Mutating a minibinder against a DUF4258 domain-containing protein

The target, a DUF4258 domain-containing protein from Betaproteobacteria: MSSYKSLSDFEVLQDVRALVRRNRIRFTVHAEERMAERGFDRSQVRDCLSSGFFVERPSLPNRNGVVEYKFNMQAVIDGDTMQVVASLRPDENVVVITVIDSN

The starting binder, a minibinder of 93 residues: LEEFIRQQESRIEQAAKRGYTAYGILVNLNVDLLEKYEKIGDREKMREIIIRLLRKLYEETGEPYSEEEVEREAEETLDEFDRVIEKERRRRQ

Here is the predicted structure of the unmutated complex.
């Protein structure tokens, strides 16, 4: 349907990394609970977001006037494969929605 | 320039060994390729680099490809790089 001028996938990655470096990252209560359950801390999630790989193309929700990319980023962190499900609002912040142990 | 290419080939190889997908590796690669393209400013040379790296990527990840597909992907990638560079140029003005 309608979408605001979308970023390419590599531009989304660039923005995620830039916002993480600037500490513009937030964690939902759900994400914090999943991290505790799976033994991941905030530093590990930041590492995944800084160096990880998209599992699939970031999705752009069909919202009027709001540009938001949902993504699933994967990395091997401390010997474990983790996936971070998060949302990017370009030039604003990254919100971590949940963390998955994807072994 | 040849050193840059070998470095990227090594990164592709390492990421593929760790089980990352061709798609995920390519998105990471494109971040670095855009930066290199901006520095060298030579579209044809960059096309050759992208084609070589795409072949390496698909071979290492086990994805089938044809030369026609790789050539098309390289052209599309450069077109997208050009759009991003022009967008950044306008923003600075």
């Amino acid at each position: 349907m309608s979408s605001y001028k979308s970023l390419s996938d590599f531009e989304v990655l660039q923005d995620v990394r830039a916002l993480v470096r600037r500490n513009r990252i937030r964690f939902t209560v759900h994400a914090e609970e999943r991290m505790a359950e799976r033994g991941f801390d905030r530093s590990q999630v930041r590492d995944c977001l800084s160096s990880g790989f998209f599992v699939e193309r970031p999705s752009l929700p069909n919202r009027n006037g709001v540009v938001e990319y949902k993504f699933n980023m994967q990395a091997v962190i401390d010997g474990d494969t983790m996936q971070v499900v998060a949302s990017l609002r370009p030039d604003e912040n990254v919100v971590v929605i949940t963390v998955i142990d994807s072994n | 320039l040849e050193e840059f290419i070998r470095q990227q080939e090594s990164r592709i190889e390492q990421a593929a060994k760790r089980g990352y997908t061709a798609y995920g590796i390519l998105v990471n690669l494109n971040v670095d390729l855009l930066e290199k393209y901006e520095k060298i400013g030579d579209r044809e040379k960059m096309r050759e680099i992208i084609i070589r790296l795409l072949r390496k990527l698909y071979e290492e990840t086990g994805e089938p490809y044809s030369e026609e597909e790789v050539e098309r992907e390289a052209e599309e990638t450069l077109d997208e790089f050009d759009r991003v560079i022009e967008k950044e140029r306008r923003r600075r003005q």

The site combined a helical stretch of the target, bearing D9, F10, E11, L13, Q14 and R17, with a loop running from G52 to P58 and a strand bearing Q74 and V76. The binder laid its second helix across the helical stretch and the loop, while its fourth helix met target F10 and E11. All structures and binding changes described here were computed, and none was observed in an experiment.

In round 1, predicted binding stayed level with R11Q. Neither arginine nor glutamine at this position in the binder's first helix made steady contact with the target, so the lost charge had no evident partner there. The starting design remained the running best.

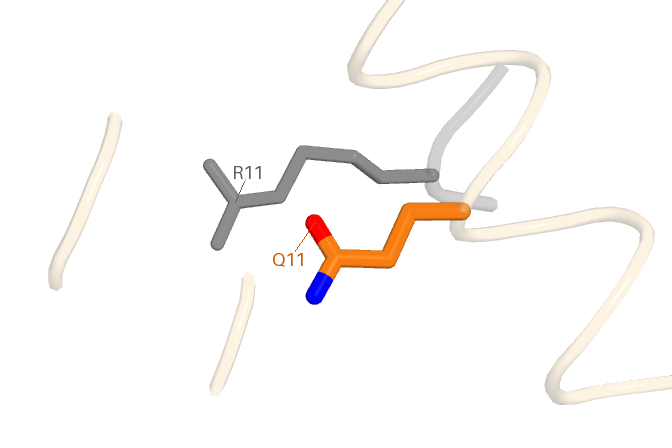
Binder mutation R11Q, with no target residue near enough to draw; close-ups show the old side chain in gray, the new in orange and target residues in blue. Dashes in these pictures mark polar contacts in a single prediction; the text goes by what most predictions agree on, which may be fewer bonds.

Round 2 tried Y20K, and the predicted result was a large loss of binding. Y20, in a binder loop, had rested against target F53, Q74 and A75 and hydrogen-bonded to the backbone of V76. With lysine, the complex could not be modelled reliably, leaving no contacts to explain the loss. The mutation was discarded.

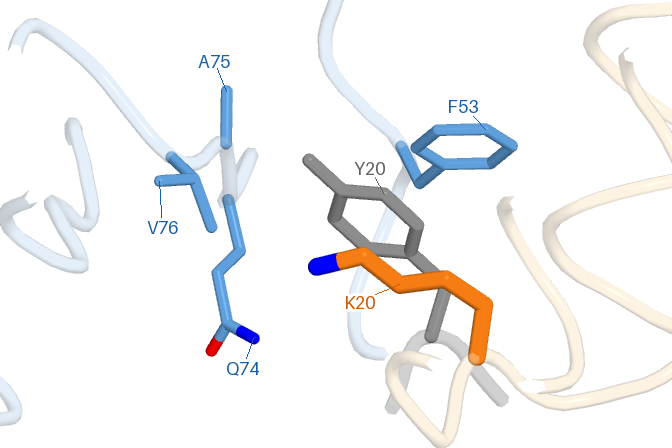
Y20K beside target F53, Q74, A75 and V76.

The N28R variant of round 3 was predicted to bind worse and was set aside. N28, in the binder's second helix, had hydrogen-bonded to target R17 and the G52 backbone while touching F53. Arginine lay against L13 and F53, made neither bond and brought positive charge close to R17. Its length and charge probably both suited the spot poorly.

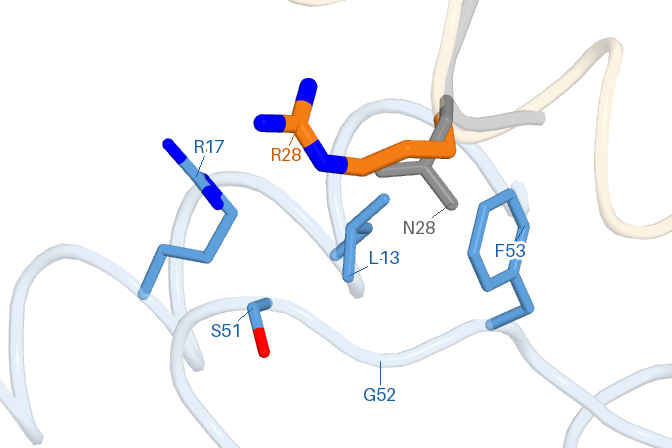
N28R among target L13, R17, S51, G52 and F53.

Introduced in round 4, F81W greatly impaired predicted binding and was not kept. Both rings, at this position in the binder's fourth helix, packed against target F10, so the contacts did not explain the difference. The larger tryptophan may have fitted badly between F10 and the binder's own helices.

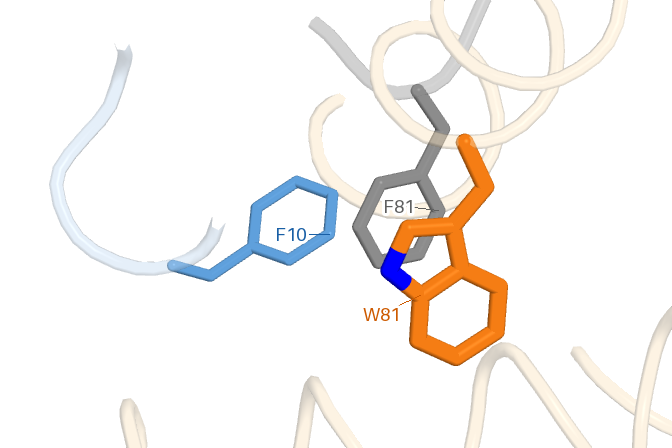
F81W next to target F10.

Carrying V84K in round 5, the binder was predicted to be weaker than the running best, which stood. V84, in the fourth helix, had touched target F10 and E11. Lysine formed a salt bridge with E11 and a hydrogen bond to target Q14, but left F10, and binder K87 lost its own bridge to E11. The variant seemingly gave up nonpolar packing for a charge pair that the binder already had.

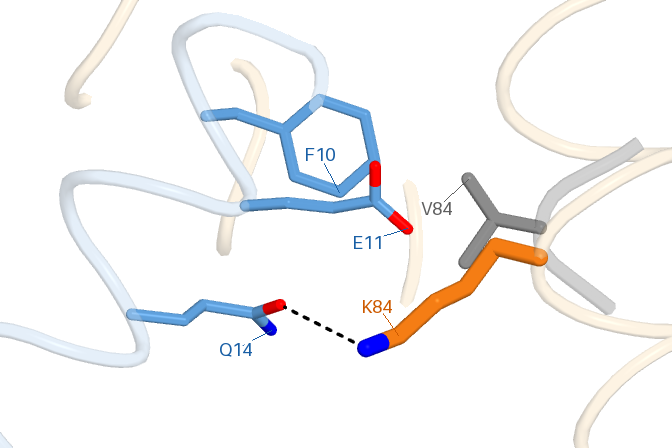
V84K with target F10, E11 and Q14.

In round 6, predicted binding rose with Y20Q, and this variant became the running best. Glutamine in the binder loop kept the contact with target F53 but gave up tyrosine's contacts with Q74, A75 and the V76 backbone. A smaller set of contacts did not explain a gain. Taken with Y20K, the result suggested that the position needed no ring and suited a neutral amide better than a long, positively charged side chain.

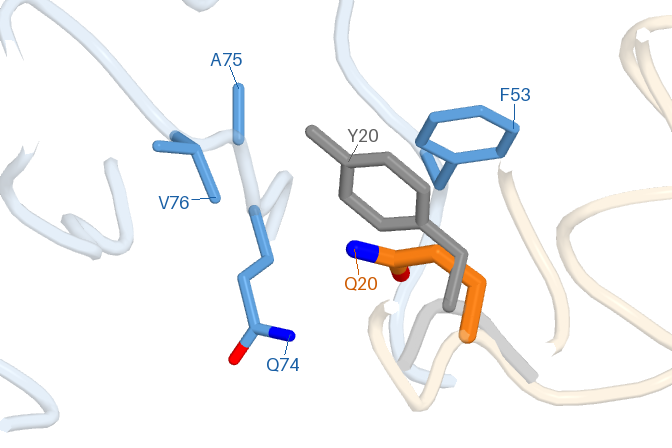
Y20Q beside target F53, Q74, A75 and V76.

Round 7 added R91K to the Y20Q design, with no appreciable change in predicted binding, and arginine was retained. Binder R91, late in the fourth helix, had formed a salt bridge with target D91, whereas lysine found no steady partner. That bridge evidently contributed little, as is common for exposed charge pairs that compete with water.

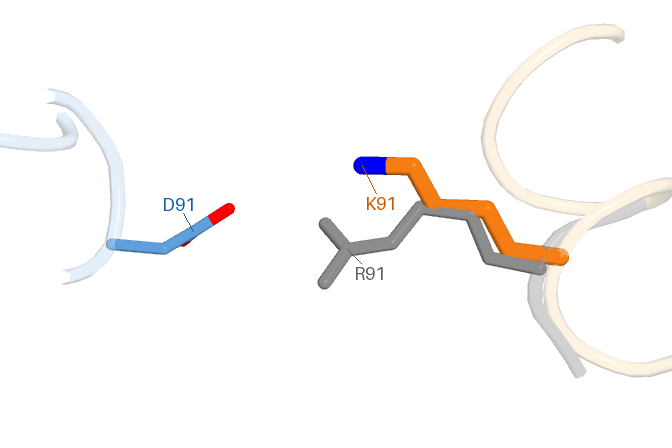
Binder R91K near target D91.

The N28F variant of round 8 was predicted to bind far worse and was dropped. In the running best, binder N28 touched target L13 and F53 and hydrogen-bonded to R17 and G52. Phenylalanine lay against R17, S51 and F53, losing L13 and both bonds. The ring was probably too bulky to sit where asparagine had.

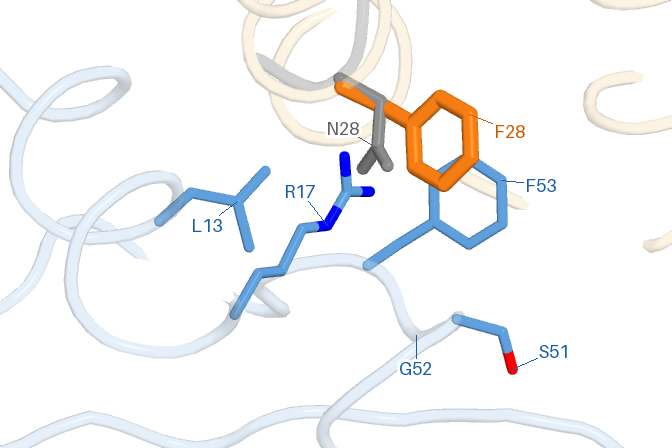
N28F among target L13, R17, S51, G52 and F53.

Introduced in round 9, N30S impaired predicted binding and was not carried forward. Asparagine and serine at this position in the binder's second helix both touched target F10. The shorter serine may have covered the ring less well, although the contacts themselves showed no difference.

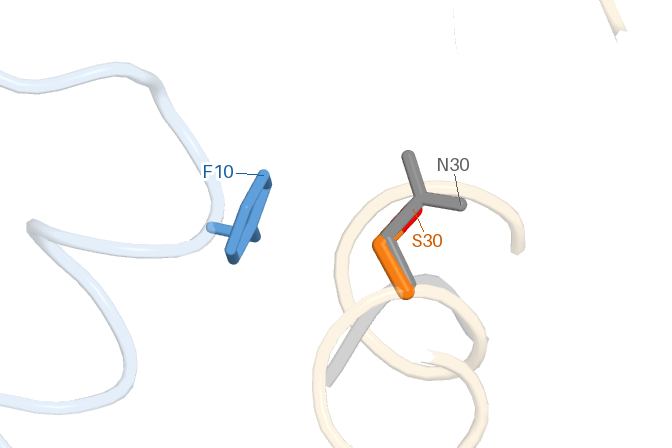
N30S next to target F10.

Carrying N28Q in round 10, the binder was predicted to be far weaker than the running best, and asparagine stayed. No dependable arrangement of the complex emerged, so the fate of the contacts with target L13, R17, G52 and F53 was unknown. Glutamine offers the same amide on a chain one carbon longer, which suggested that the position had little tolerance for extra length.

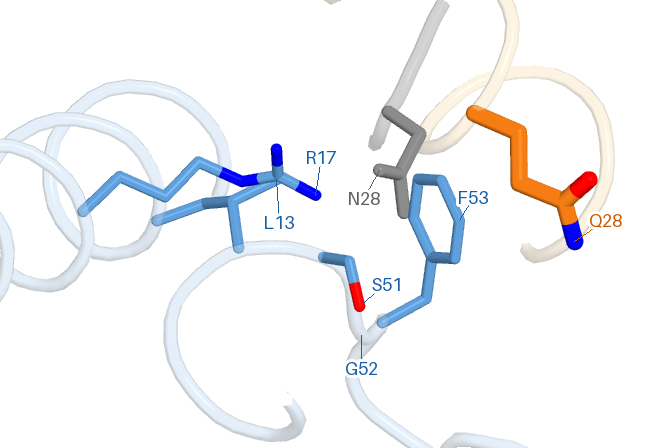
N28Q among target L13, R17, S51, G52 and F53.

In round 11, predicted binding dropped sharply with G24W, which was rejected. G24, in the binder's second helix, had only grazed target F53 and F54. Tryptophan reached D9, F54, E56 and R57. Elsewhere, binder R18 met target V76, and binder D32 and E35 formed salt bridges with target R17 and R21. However, binder Y23 lost E56 and R57, and binder V27 lost F10. The ring apparently shifted a helix that glycine had allowed to lie close, and the new contacts did not compensate.

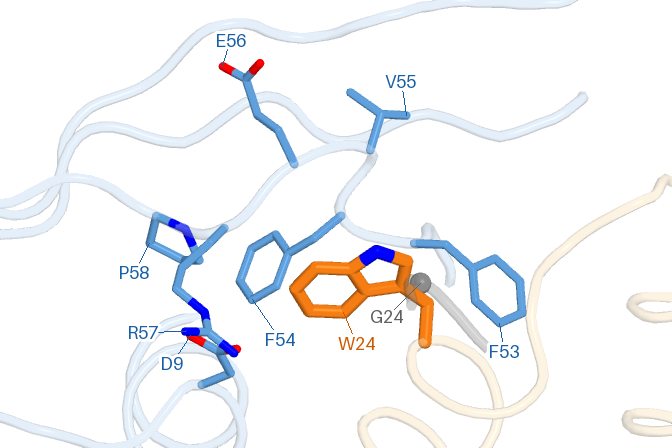
G24W with target D9 and the loop from F53 to P58.

Round 12 tried L34H, and the result was an improvement in predicted binding. L34, in the binder's second helix, had packed against target F10. Histidine kept that contact and added a hydrogen bond to target Q14. Its ring, flat but polar, plausibly suited a spot between an aromatic side chain and an amide. The design with Y20Q and L34H became the running best.

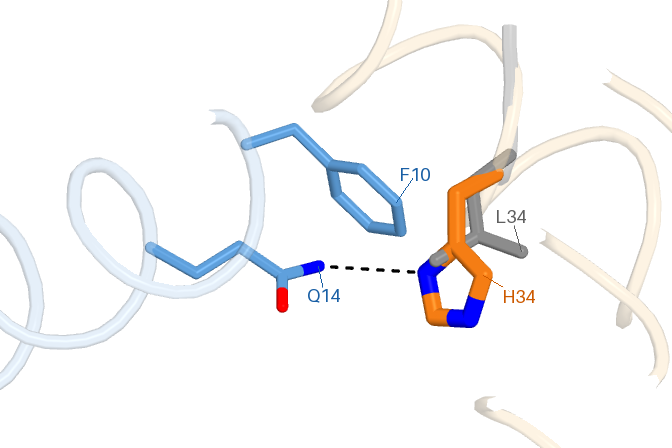
L34H with target F10 and Q14.

The R11L variant of round 13 brought neither predicted gain nor loss and was not adopted. Binder R11 had no steady target contact, and leucine only brushed target F53. As with glutamine earlier, the position seemed too peripheral for its chemistry to matter.

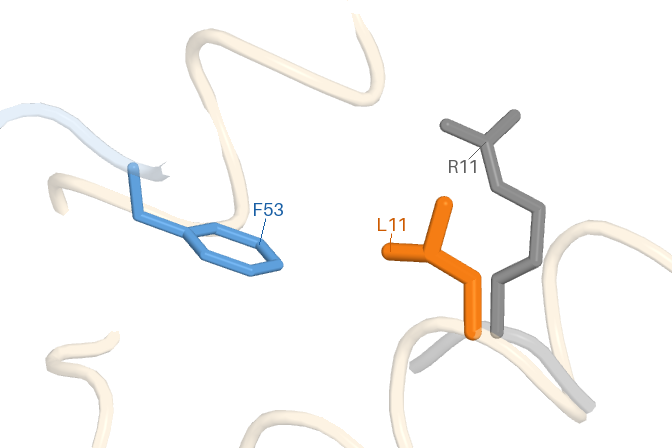
Binder R11L near target F53.

Introduced in round 14, binder Q14R had essentially no effect on predicted binding and was left out. Neither side chain at this first-helix position held a contact with the target. Elsewhere, binder Q20 gained a hydrogen bond to target Q74, while binder H34 lost its bond to target Q14. Either these changes offset each other or neither counted for much.

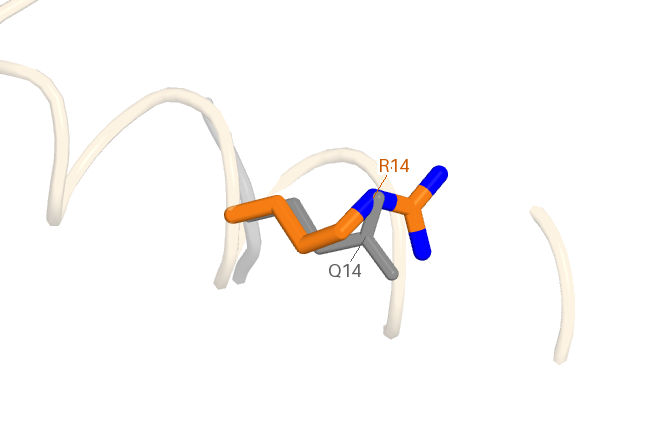
Binder Q14R, with no target residue near enough to draw.

Carrying N28V in round 15, the binder was predicted to be no different from the running best, which kept N28. Valine preserved the packing against target L13 and F53 but could not hydrogen-bond to R17 or G52, and the bond from binder H34 to target Q14 also disappeared. Asparagine's bonds were therefore apparently dispensable. Since arginine, phenylalanine and glutamine had all fared worse, compact size best explained what this position required.

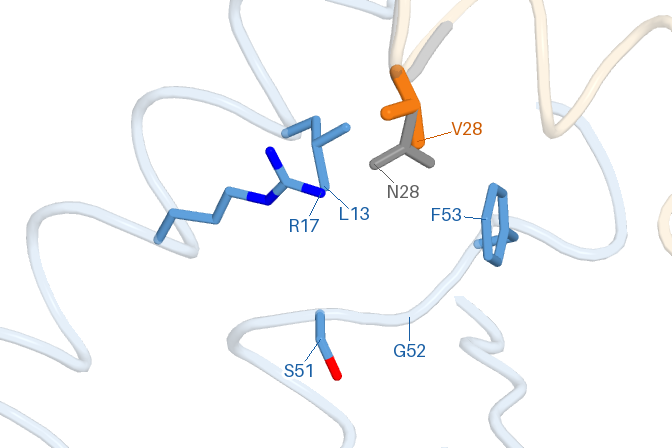
N28V among target L13, R17, S51, G52 and F53.

In round 16, predicted binding stayed level with R18M, and the running best was unchanged. R18, in the binder's first helix, had scarcely reached target V76, whereas the nonpolar methionine packed against it. Binder Q20 gained a hydrogen bond to target Q74, but binder H34 lost its bond to target Q14 and binder R91 its bridge to target D91. These exchanges brought no net benefit.

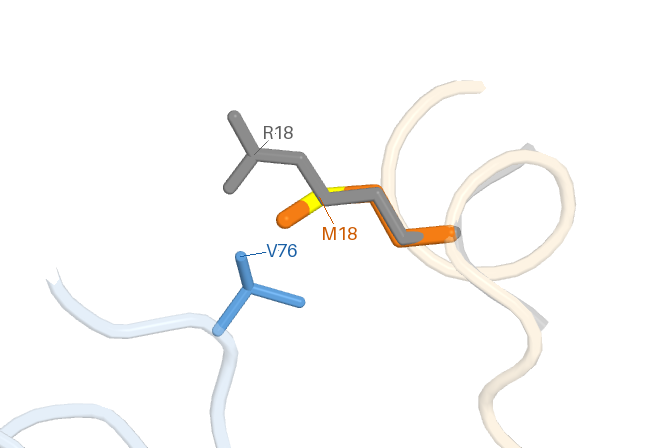
R18M next to target V76.

Round 17 tried S66T, with no real change in predicted binding, so serine stayed. The position lay in a binder loop where neither residue engaged the target steadily, and the added methyl group presumably had nothing there to act on.

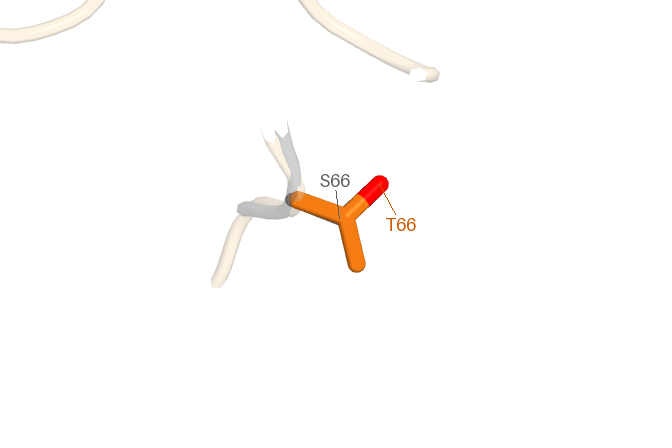
S66T, with no target residue near enough to draw.

The N30F variant of round 18 was predicted to bind worse and was dropped. Phenylalanine touched target F10, as asparagine had, but binder N28 lost its hydrogen bond to target R17. That bond had seemed dispensable with N28V, so its loss may simply have signalled a shifted helix. With both a smaller and a larger residue faring worse, position 30 appeared to need a close fit.

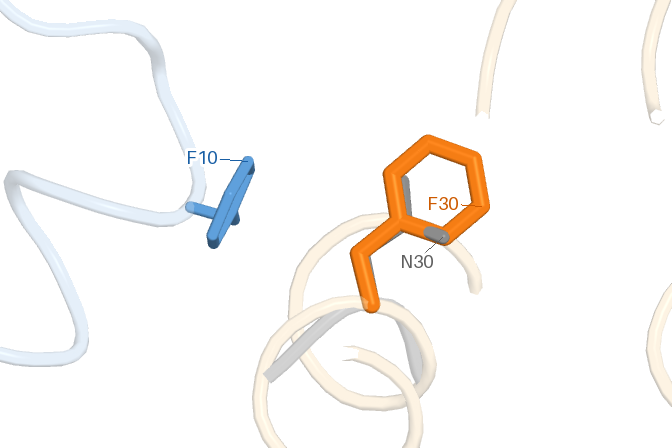
N30F next to target F10.

Introduced in round 19, Y23F left predicted binding about the same and was not kept. In the binder's second helix, phenylalanine retained tyrosine's packing against target D9, E56 and R57 but lost the hydrogen bond to D9, suggesting that the hydroxyl added little. Elsewhere, binder Q20 bonded to target Q74, binder E80 touched F10 and moved clear of the like-charged E11, and binder H34 again lost its bond to target Q14.

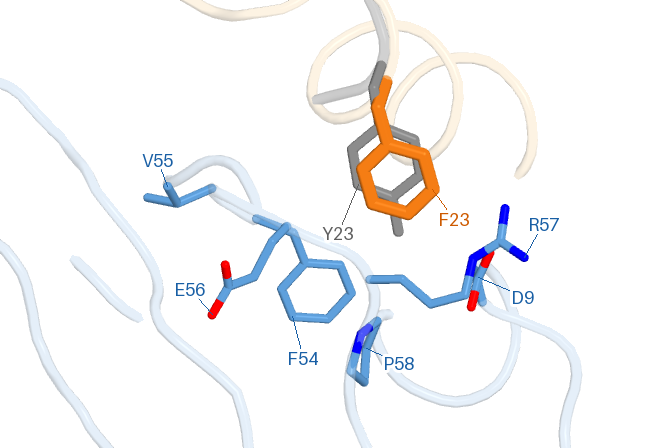
Y23F with target D9 and the loop from F54 to P58.

The best design overall carried Y20Q and L34H. It was predicted to bind far better than the starting binder, and its interface was modelled with confidence.

Its sequence: LEEFIRQQESRIEQAAKRGQTAYGILVNLNVDLHEKYEKIGDREKMREIIIRLLRKLYEETGEPYSEEEVEREAEETLDEFDRVIEKERRRRQ

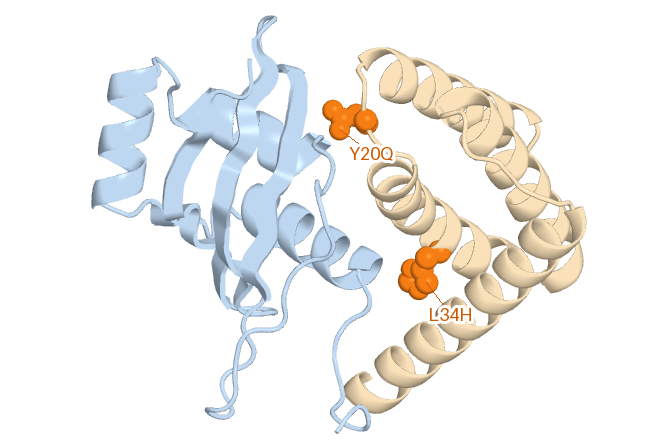
The final complex, with the target in pale blue, the binder in pale orange and the side chains that differ from the start as orange spheres.

The predictions favored a binder that fitted closely around two aromatic residues of the target. F10 was enclosed by binder V27, N30, V31, H34, F81 and V84, and F53 by binder A15, Q20, I25 and N28. Around F10, the preferred residues among those tried were asparagine at 30, phenylalanine at 81, valine at 84 and histidine at 34. Histidine could also reach target Q14, although that bond came and went without changing predicted binding. Near F53, the predictions favored neutral glutamine at 20, a compact asparagine or valine at 28, and glycine over tryptophan at 24. Either tyrosine or phenylalanine served at 23. Positions 15, 25, 27 and 31 contributed packing but were never varied.

The changes to avoid were extra bulk or length at binder positions 24, 28, 30 and 81, shortening to serine at 30, and lysine at 20 or 84. Binder positions 11, 14, 18, 66 and 91 tolerated the substitutions tried. Overall, the predictions favored side chains sized to the space around target F10 and F53, and extra contacts brought no benefit when they disturbed that fit.